The target was the medium/long-chain acyl-CoA thioesterase YigI from Chrysiogenaceae.

Target sequence: MDTAPYLSRIADRQPGANPLMDFLQIEPVKMGPQEVQFCLRSSGDLAQGAGLVGGGILATLADEAMAHLCLFHLGDGKATVTVELTMRYLKPAMPGDTLIGRAFPVKMGRTIMHVEAEVLRERDNECLARSQAVFMAVGK

Starting nanobody, numbered sequentially along the chain: QVQLQESGGGLVQAGGSLRLSCAASGNNISDNYVGWYRQAPGKEREFVAGIFRGSIDYADSVKGRFTISRDNAKNTVYLQMNSLKPEDTAVYYCAALDFEYLRRYWGQGTQVTVSS

Backbone model:
Amino acid sequence: MDTAPYLSRIADRQPGANPLMDFLQIEPVKMGPQEVQFCLRSSGDLAQGAGLVGGGILATLADEAMAHLCLFHLGDGKATVTVELTMRYLKPAMPGDTLIGRAFPVKMGRTIMHVEAEVLRERDNECLARSQAVFMAVGK
Amino acid sequence: QVQLQESGGGLVQAGGSLRLSCAASGNNISDNYVGWYRQAPGKEREFVAGIFRGSIDYADSVKGRFTISRDNAKNTVYLQMNSLKPEDTAVYYCAALDFEYLRRYWGQGTQVTVSS
């Protein structure tokens, strides 16, 4: 992965740069070494059988935000993989909510990165979930 | 908020060299993606070179001839252009992408003309 052109394309919201983000309509709000924020405008297509936004969708939003924080930290063309991701679901997300995934560094090494995130409801900033994860730098 | 000023353009014979500078003021650009772009008459603006931290990228047409670099102490990005060809004739722009606001700030451009 060529990190500089990739992050530039993400910032421009260019289609095809990240097919997963395109599919789920996850968009950047800001990126930097101390925080990454992504948003997701949910719809009924993301509801699970009880009518809530699926927990896996919140996890995906958090994982993408934390992954981009790691890419921003690395900055040298290495990719990352998720080693472990833990989610704590605190309140339900409803279809129609706009969700904000915010990622923060915990301990950022050259190979192993410890990160955390929260998923907020945009309209009132209520925390719907918390996350922590370990990422590993891979490639050249 | 950030303002970019290109300099170093001019007229040069084919095979010659030029060094462009992109000096930033108003904000520090060390955490920005900074790119050089060019636009020849009647053509769309095209990417030339970009730099973000330790990651550098070049358009295929300039690899081996152009070198991008930055001096964070001077808040400046450079484009060293060697082995210039008439096809390199264009207005050259620098742009800084600020990831905090997801905004690209453009300079005014500097003309490079390569004569045969």

All structures and binding outcomes described here were computed predictions rather than measurements.

Following Arg53→Met, Asp57→Phe and Arg104→Tyr, the nanobody was predicted to bind far more weakly than the starting design, which remained the current lead. In the binder's CDR2 loop, Arg53 had only grazed the target and Asp57 had rested against target Pro5. In CDR3, Arg104 had formed a hydrogen bond with target Ser8 and a salt bridge with target Asp12. Tyrosine cannot form that salt bridge, but the variant gave no reliable complex, and the three effects could not be separated.

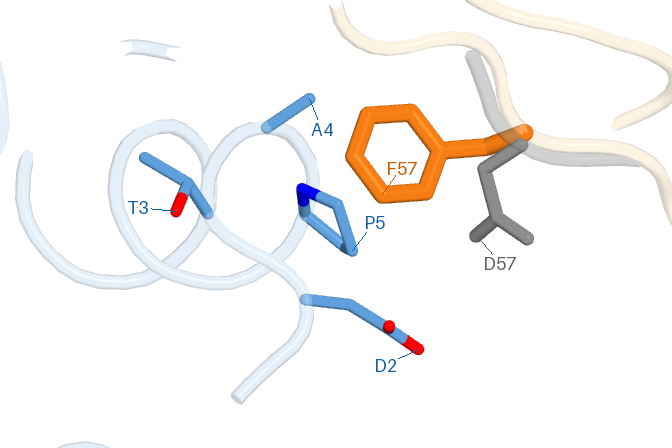
Asp57→Phe is overlaid on the earlier pose, with the old side chain in gray, the new one in orange and target Asp2, Thr3, Ala4 and Pro5 in blue. These views use one predicted model apiece and draw its polar contacts as dashes; only those that persist from model to model count as bonds in the text.

The design carrying Ser55→Gln, Asp57→Leu and Arg104→Tyr was computed to bind far less tightly than the current lead. Binder Ser55, in CDR2, had lain against target Ala4 and hydrogen-bonded to its backbone, a spacing that the longer glutamine might not fit. No dependable pose emerged. The removal of Arg104, shared with the preceding design, was a plausible but unproven common cause.

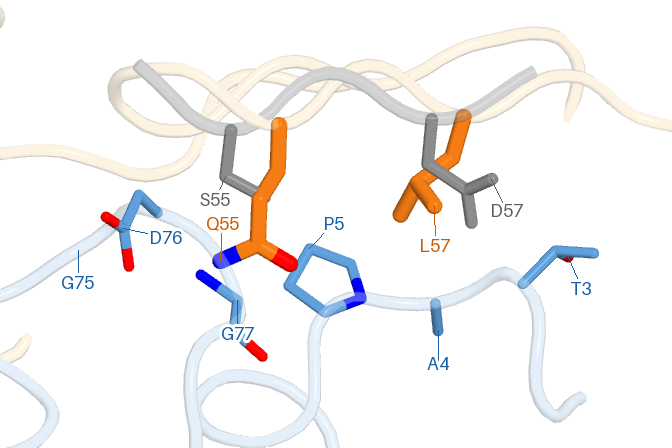
Ser55→Gln and Asp57→Leu are shown near target Thr3, Ala4, Pro5 and Asp76.

Applied to the current lead, Ile56→Thr favored predicted binding and was carried forward. This CDR2 position had made no persistent contact as isoleucine and only brushed target Ala4 as the smaller, polar threonine. So marginal a contact did not explain the gain.

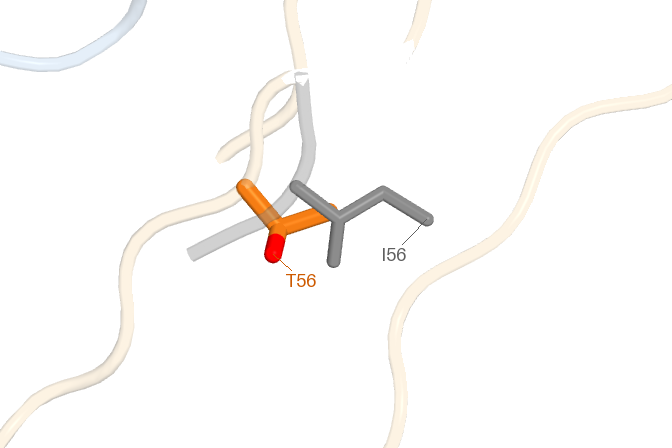
Ile56→Thr is shown, with no target residue near enough to be drawn.

With Tyr33→Glu in CDR1, the nanobody was expected to bind more weakly than the current lead. The tyrosine had packed against target Ala4 and Ser8, whereas the glutamate met Pro5 and Ser8. Binder Phe52 also lost contact with target Thr3 and Ala4, and binder Arg53 lost a hydrogen bond to the backbone of target His73. A carboxylate probably suited this uncharged patch of helix less well than an aromatic ring.

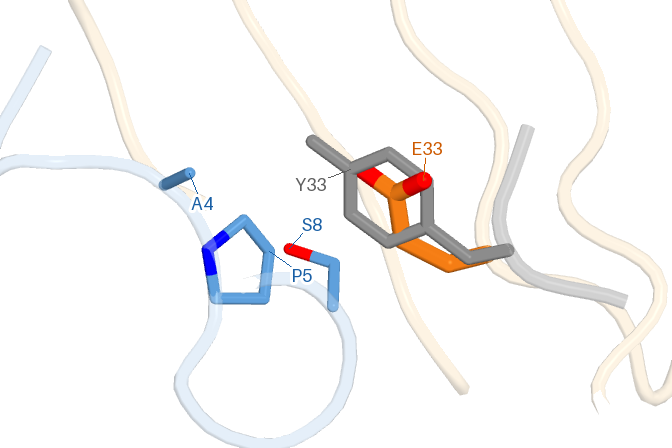
Tyr33→Glu is shown with target Ala4, Pro5 and Ser8.

The Leu102→Ile design was modelled as a weaker binder than the current lead and was set aside. The CDR3 isoleucine kept leucine's contacts with target Ala11, Pro28 and Val29 and added Lys30 and Met31 along the same strand, while binder Ser55 reached target Asp76. However, binder Phe52 parted from target Thr3 and Leu7, and the bond from binder Arg53 to target His73 disappeared. These CDR2 losses may have outweighed the added packing.

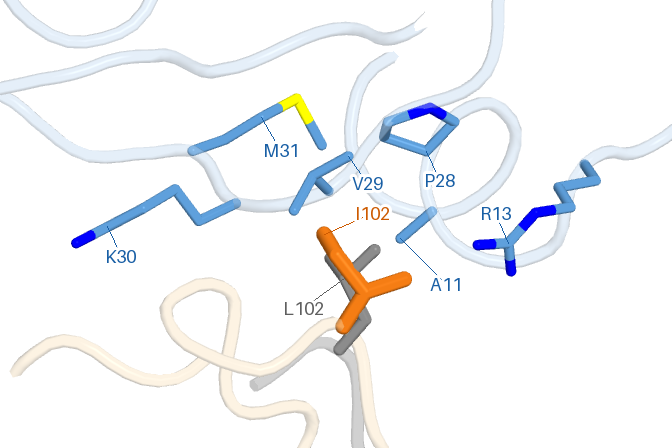
Leu102→Ile is shown beside target Ala11 and Pro28 through Met31.

Introduced together into the current lead, Leu97→Ala and Leu102→Tyr strongly disfavored predicted binding. Both CDR3 leucines had touched target Ala11, with Leu97 also covering target Ser8 and Leu102 meeting the target strand. The variant could not be placed with confidence. Alanine may have left a gap, or tyrosine may have crowded the strand.

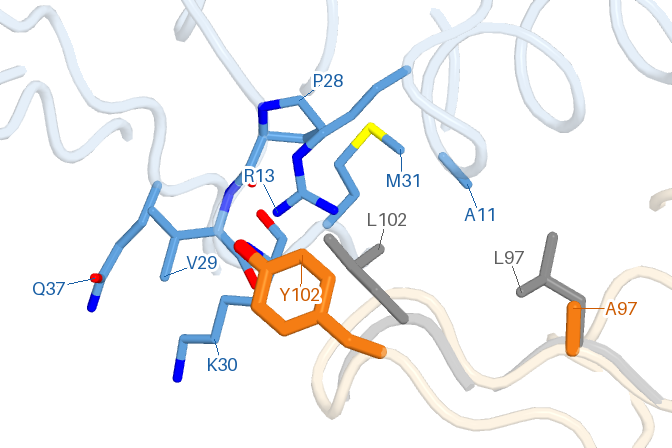
Leu102→Tyr and Leu97→Ala are overlaid on the earlier pose near target Ala11, Arg13 and Pro28 through Met31.

After Ser55→Arg and Leu102→Phe, computed binding was far weaker than that of the current lead. Binder Ser55 had hydrogen-bonded to the backbone of target Thr3 and Ala4, and binder Leu102 had sat among target Ala11, Pro28 and Val29. Both substitutions added bulk at close contacts, although without a credible complex, crowding remained only an inference.

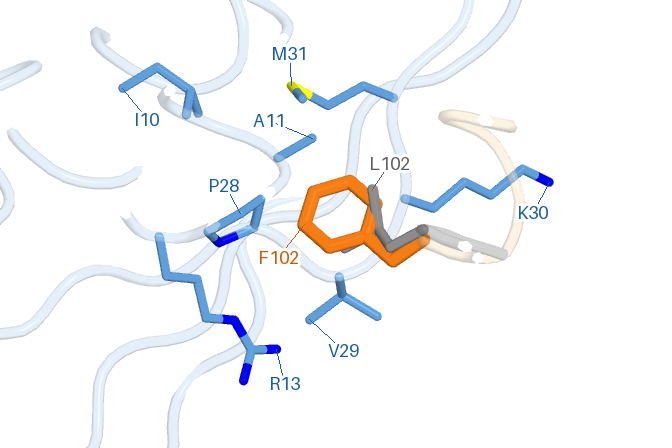
Leu102→Phe is shown with target Ile10, Ala11, Arg13 and Pro28 through Met31.

The design combining Asp57→Tyr and Leu102→Ile was predicted to bind more tightly than the current lead and replaced it. Where the aspartate had touched only target Pro5, the tyrosine spread across Asp2, Ala4, Pro5 and Asp76 and hydrogen-bonded to Asp76. Binder Ser55 also gained a hydrogen bond to target Asp76, and binder Phe99 reached target Ser8. Binder Ile102 made the same contacts as when tested alone, with the same CDR2 losses. Because it had been unfavorable alone, the gain pointed to Tyr57, which plausibly added packing surface while removing a negative charge near two target aspartates.

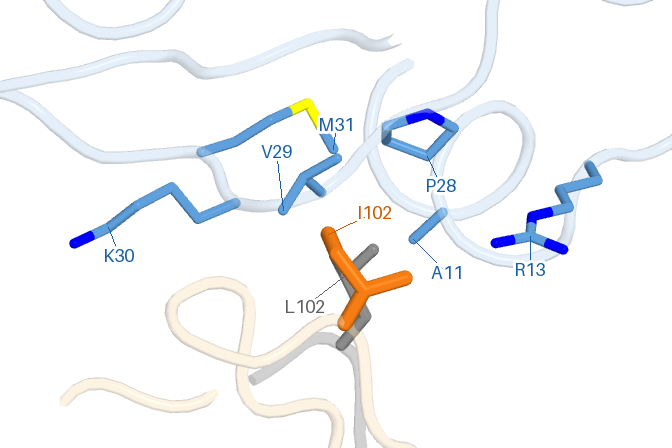
Leu102→Ile is shown against target Ala11, Arg13 and Pro28 through Met31.

Made in this new lead, Phe99→Ala greatly reduced predicted binding. The CDR3 phenylalanine had packed against target Leu7, Ser8, Ala11, Met31 and Phe72, and its backbone had hydrogen-bonded to that of Met31. Alanine could in principle keep the backbone bond, so the absence of a reliable pose suggested that the ring was needed on this largely hydrophobic patch.

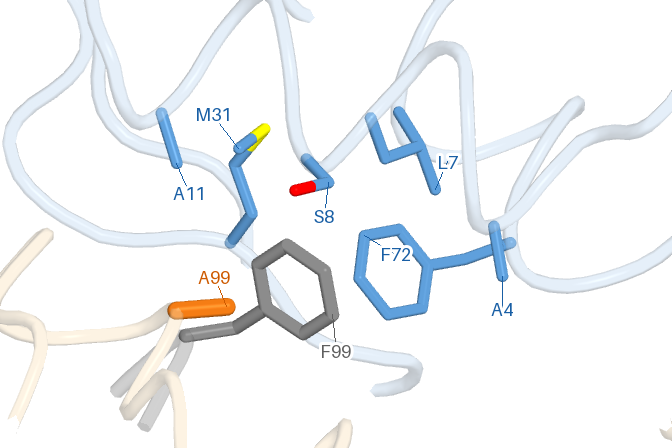
Phe99→Ala is overlaid on the earlier pose among target Leu7, Ser8, Ala11, Met31 and Phe72.

Following Leu97→Val, the nanobody was expected to bind far more weakly than the current lead. Leucine had packed against target Ser8 and Ala11, which valine, one carbon shorter, scarcely reached. New packing of binder Tyr33 on target Pro5 and of binder Arg104 on target Asp12 did not compensate. The position appeared to need leucine's reach to meet the helix.

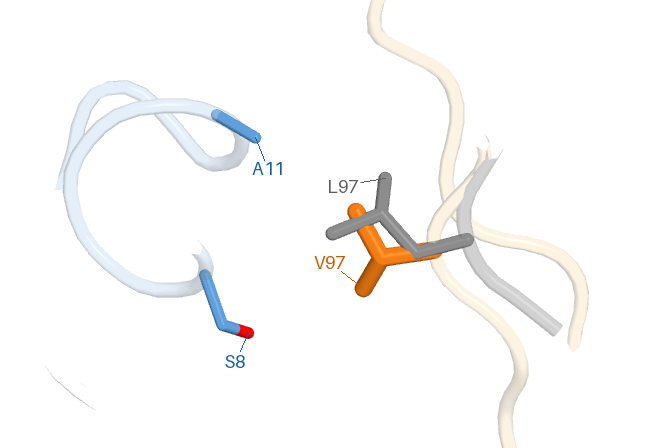
Leu97→Val is shown with target Ser8 and Ala11.

The design with Tyr33→Trp, Phe99→Val and Tyr101→Gln was computed to bind much less tightly than the current lead. Binder Tyr33 had covered target Ala4 and Ser8, whereas binder Tyr101, in CDR3, had only skimmed target Val29. No trustworthy complex resulted. Loss of the Phe99 ring was a likely contributor, given the alanine result, but this design did not isolate it.

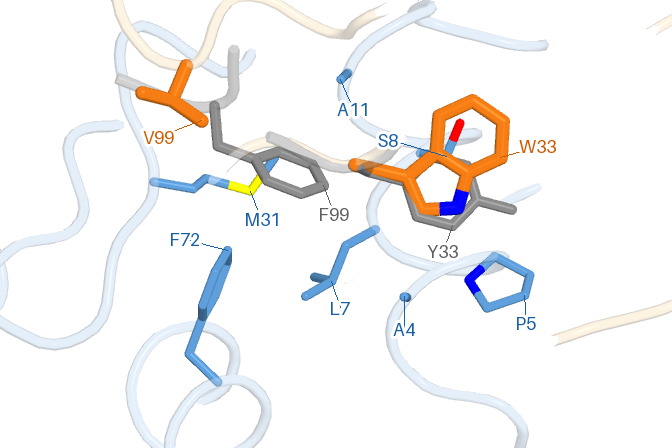
Phe99→Val and Tyr33→Trp are overlaid on the earlier pose near target Ala4, Pro5, Ser8, Met31 and Phe72.

Applied to the current lead, Leu97→Ile and Phe99→Ile strongly disfavored modelled binding. The original side chains had shared target Ser8 and Ala11, with the phenylalanine extending to Leu7, Met31 and Phe72. Both replacements were hydrophobic, yet no pose was well defined. Shape therefore seemed to matter too, since isoleucine branches closer to the backbone and has no flat ring.

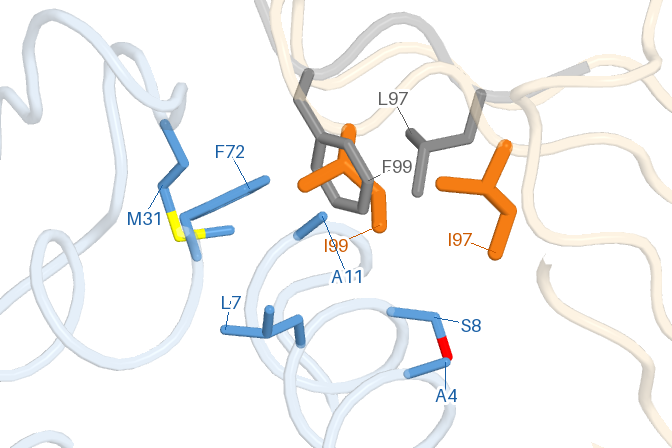
Phe99→Ile and Leu97→Ile are shown with target Leu7, Ser8, Ala11, Met31 and Phe72.

With Leu97→Asp and Phe99→Val, predicted binding fell far below that of the current lead. The pair put a charge where leucine had covered target Ser8 and Ala11 and removed the ring that had met target Met31 and Phe72. Burying an unpaired carboxylate is generally costly, but the variant's placement was too uncertain to show whether that occurred.

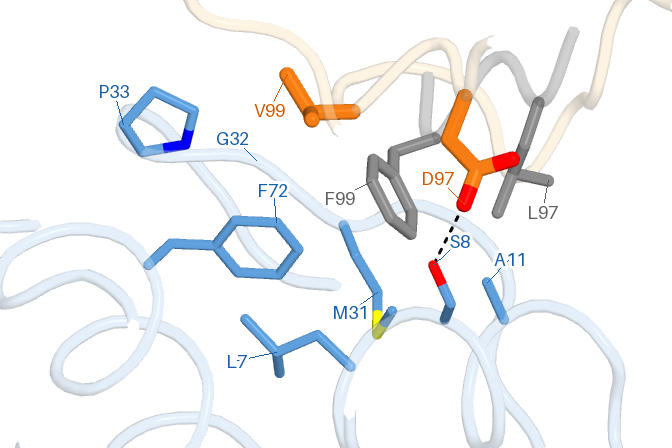
Phe99→Val and Leu97→Asp are shown near target Leu7, Ser8, Ala11, Met31 and Phe72.

The design bearing Asn32→Phe, Phe52→Tyr and Tyr101→Ile was predicted to bind more tightly and became the current lead. Binder position 32, in CDR1, made no lasting contact before or after, and position 101 still only grazed target Val29. In CDR2, Tyr52 kept the contact with target Ala4 but lost that with Phe72. Binder Arg104 gained a hydrogen bond to the backbone of target Ser8, while binder Arg53 lost one to the backbone of target Phe72. These mixed changes did not clearly explain the gain, and no single substitution could be credited.

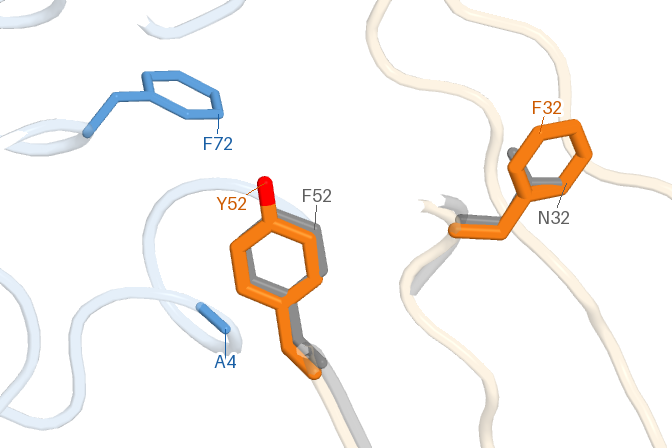
Phe52→Tyr and Asn32→Phe are shown with target Ala4 and Phe72.

Introduced alone into that lead, Phe99→Val sharply reduced computed binding. The ring had still spanned target Leu7, Ser8, Ala11, Met31 and Phe72, and the valine variant found no convincing pose. As with alanine, a small aliphatic side chain appeared unable to cover this patch.

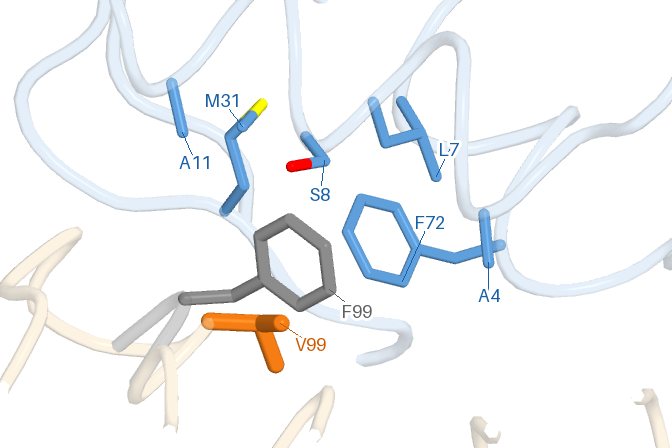
Phe99→Val is overlaid on the earlier pose among target Leu7, Ser8, Ala11, Met31 and Phe72.

Following Tyr33→Trp and Phe99→Leu, the nanobody was predicted to bind far more weakly than the current lead. Binder Tyr33 had lain across target Ala4, Pro5 and Ser8, and binder Phe99 had occupied the neighboring hydrophobic patch. The complex could not be modelled reliably. Leucine may have been a poor stand-in for the ring, although the larger tryptophan could also have contributed.

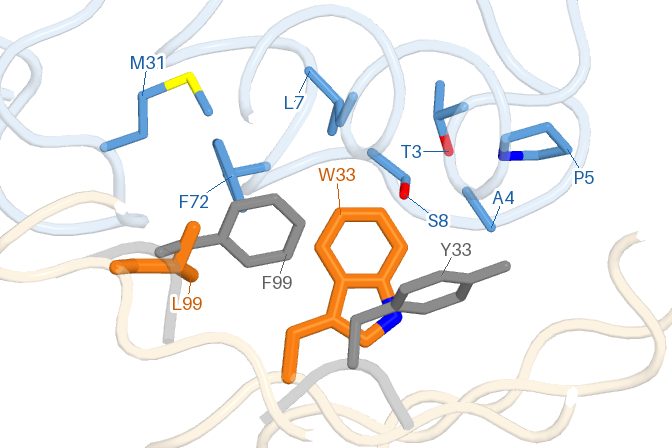
Phe99→Leu and Tyr33→Trp are shown with target Ala4, Pro5, Leu7, Ser8, Met31 and Phe72.

The best design overall carried Asn32→Phe, Phe52→Tyr, Ile56→Thr, Asp57→Tyr, Tyr101→Ile and Leu102→Ile. It was predicted to bind far better than the starting nanobody, and its interface was modelled with confidence.

Final sequence: QVQLQESGGGLVQAGGSLRLSCAASGNNISDFYVGWYRQAPGKEREFVAGIYRGSTYYADSVKGRFTISRDNAKNTVYLQMNSLKPEDTAVYYCAALDFEIIRRYWGQGTQVTVSS

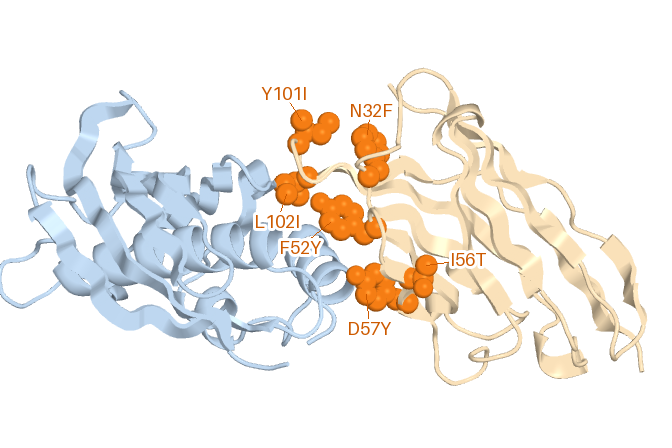
The final complex is shown with the target in pale blue, the binder in pale orange and the side chains that differ from the start as orange spheres.

Taken together, the predictions favored a binder with a closely fitted hydrophobic core in CDR3. Phe99 supplied a ring for target Leu7, Ala11, Met31 and Phe72, along with a backbone hydrogen bond to Met31, and Leu97 supplied the length to reach target Ser8 and Ala11. A medium aliphatic side chain at binder position 102 met the target strand, although isoleucine was retained only alongside Tyr57. Around this core, the predictions favored binder Tyr33 against the target helix, Tyr57 and a small Ser55 hydrogen-bonding to target Asp76, and, for unclear reasons, threonine at binder position 56. Binder Glu100 and Arg104 kept salt bridges with target Lys30 and Asp12, respectively, though neither was tested alone.

The predictions most clearly disfavored shrinking binder Phe99 or Leu97 and placing glutamate at position 33. Designs with longer side chains at 55, aromatic rings at 102, tryptophan at 33 or tyrosine at 104 also fared poorly, but those substitutions appeared only in combinations, so the case against each was less certain.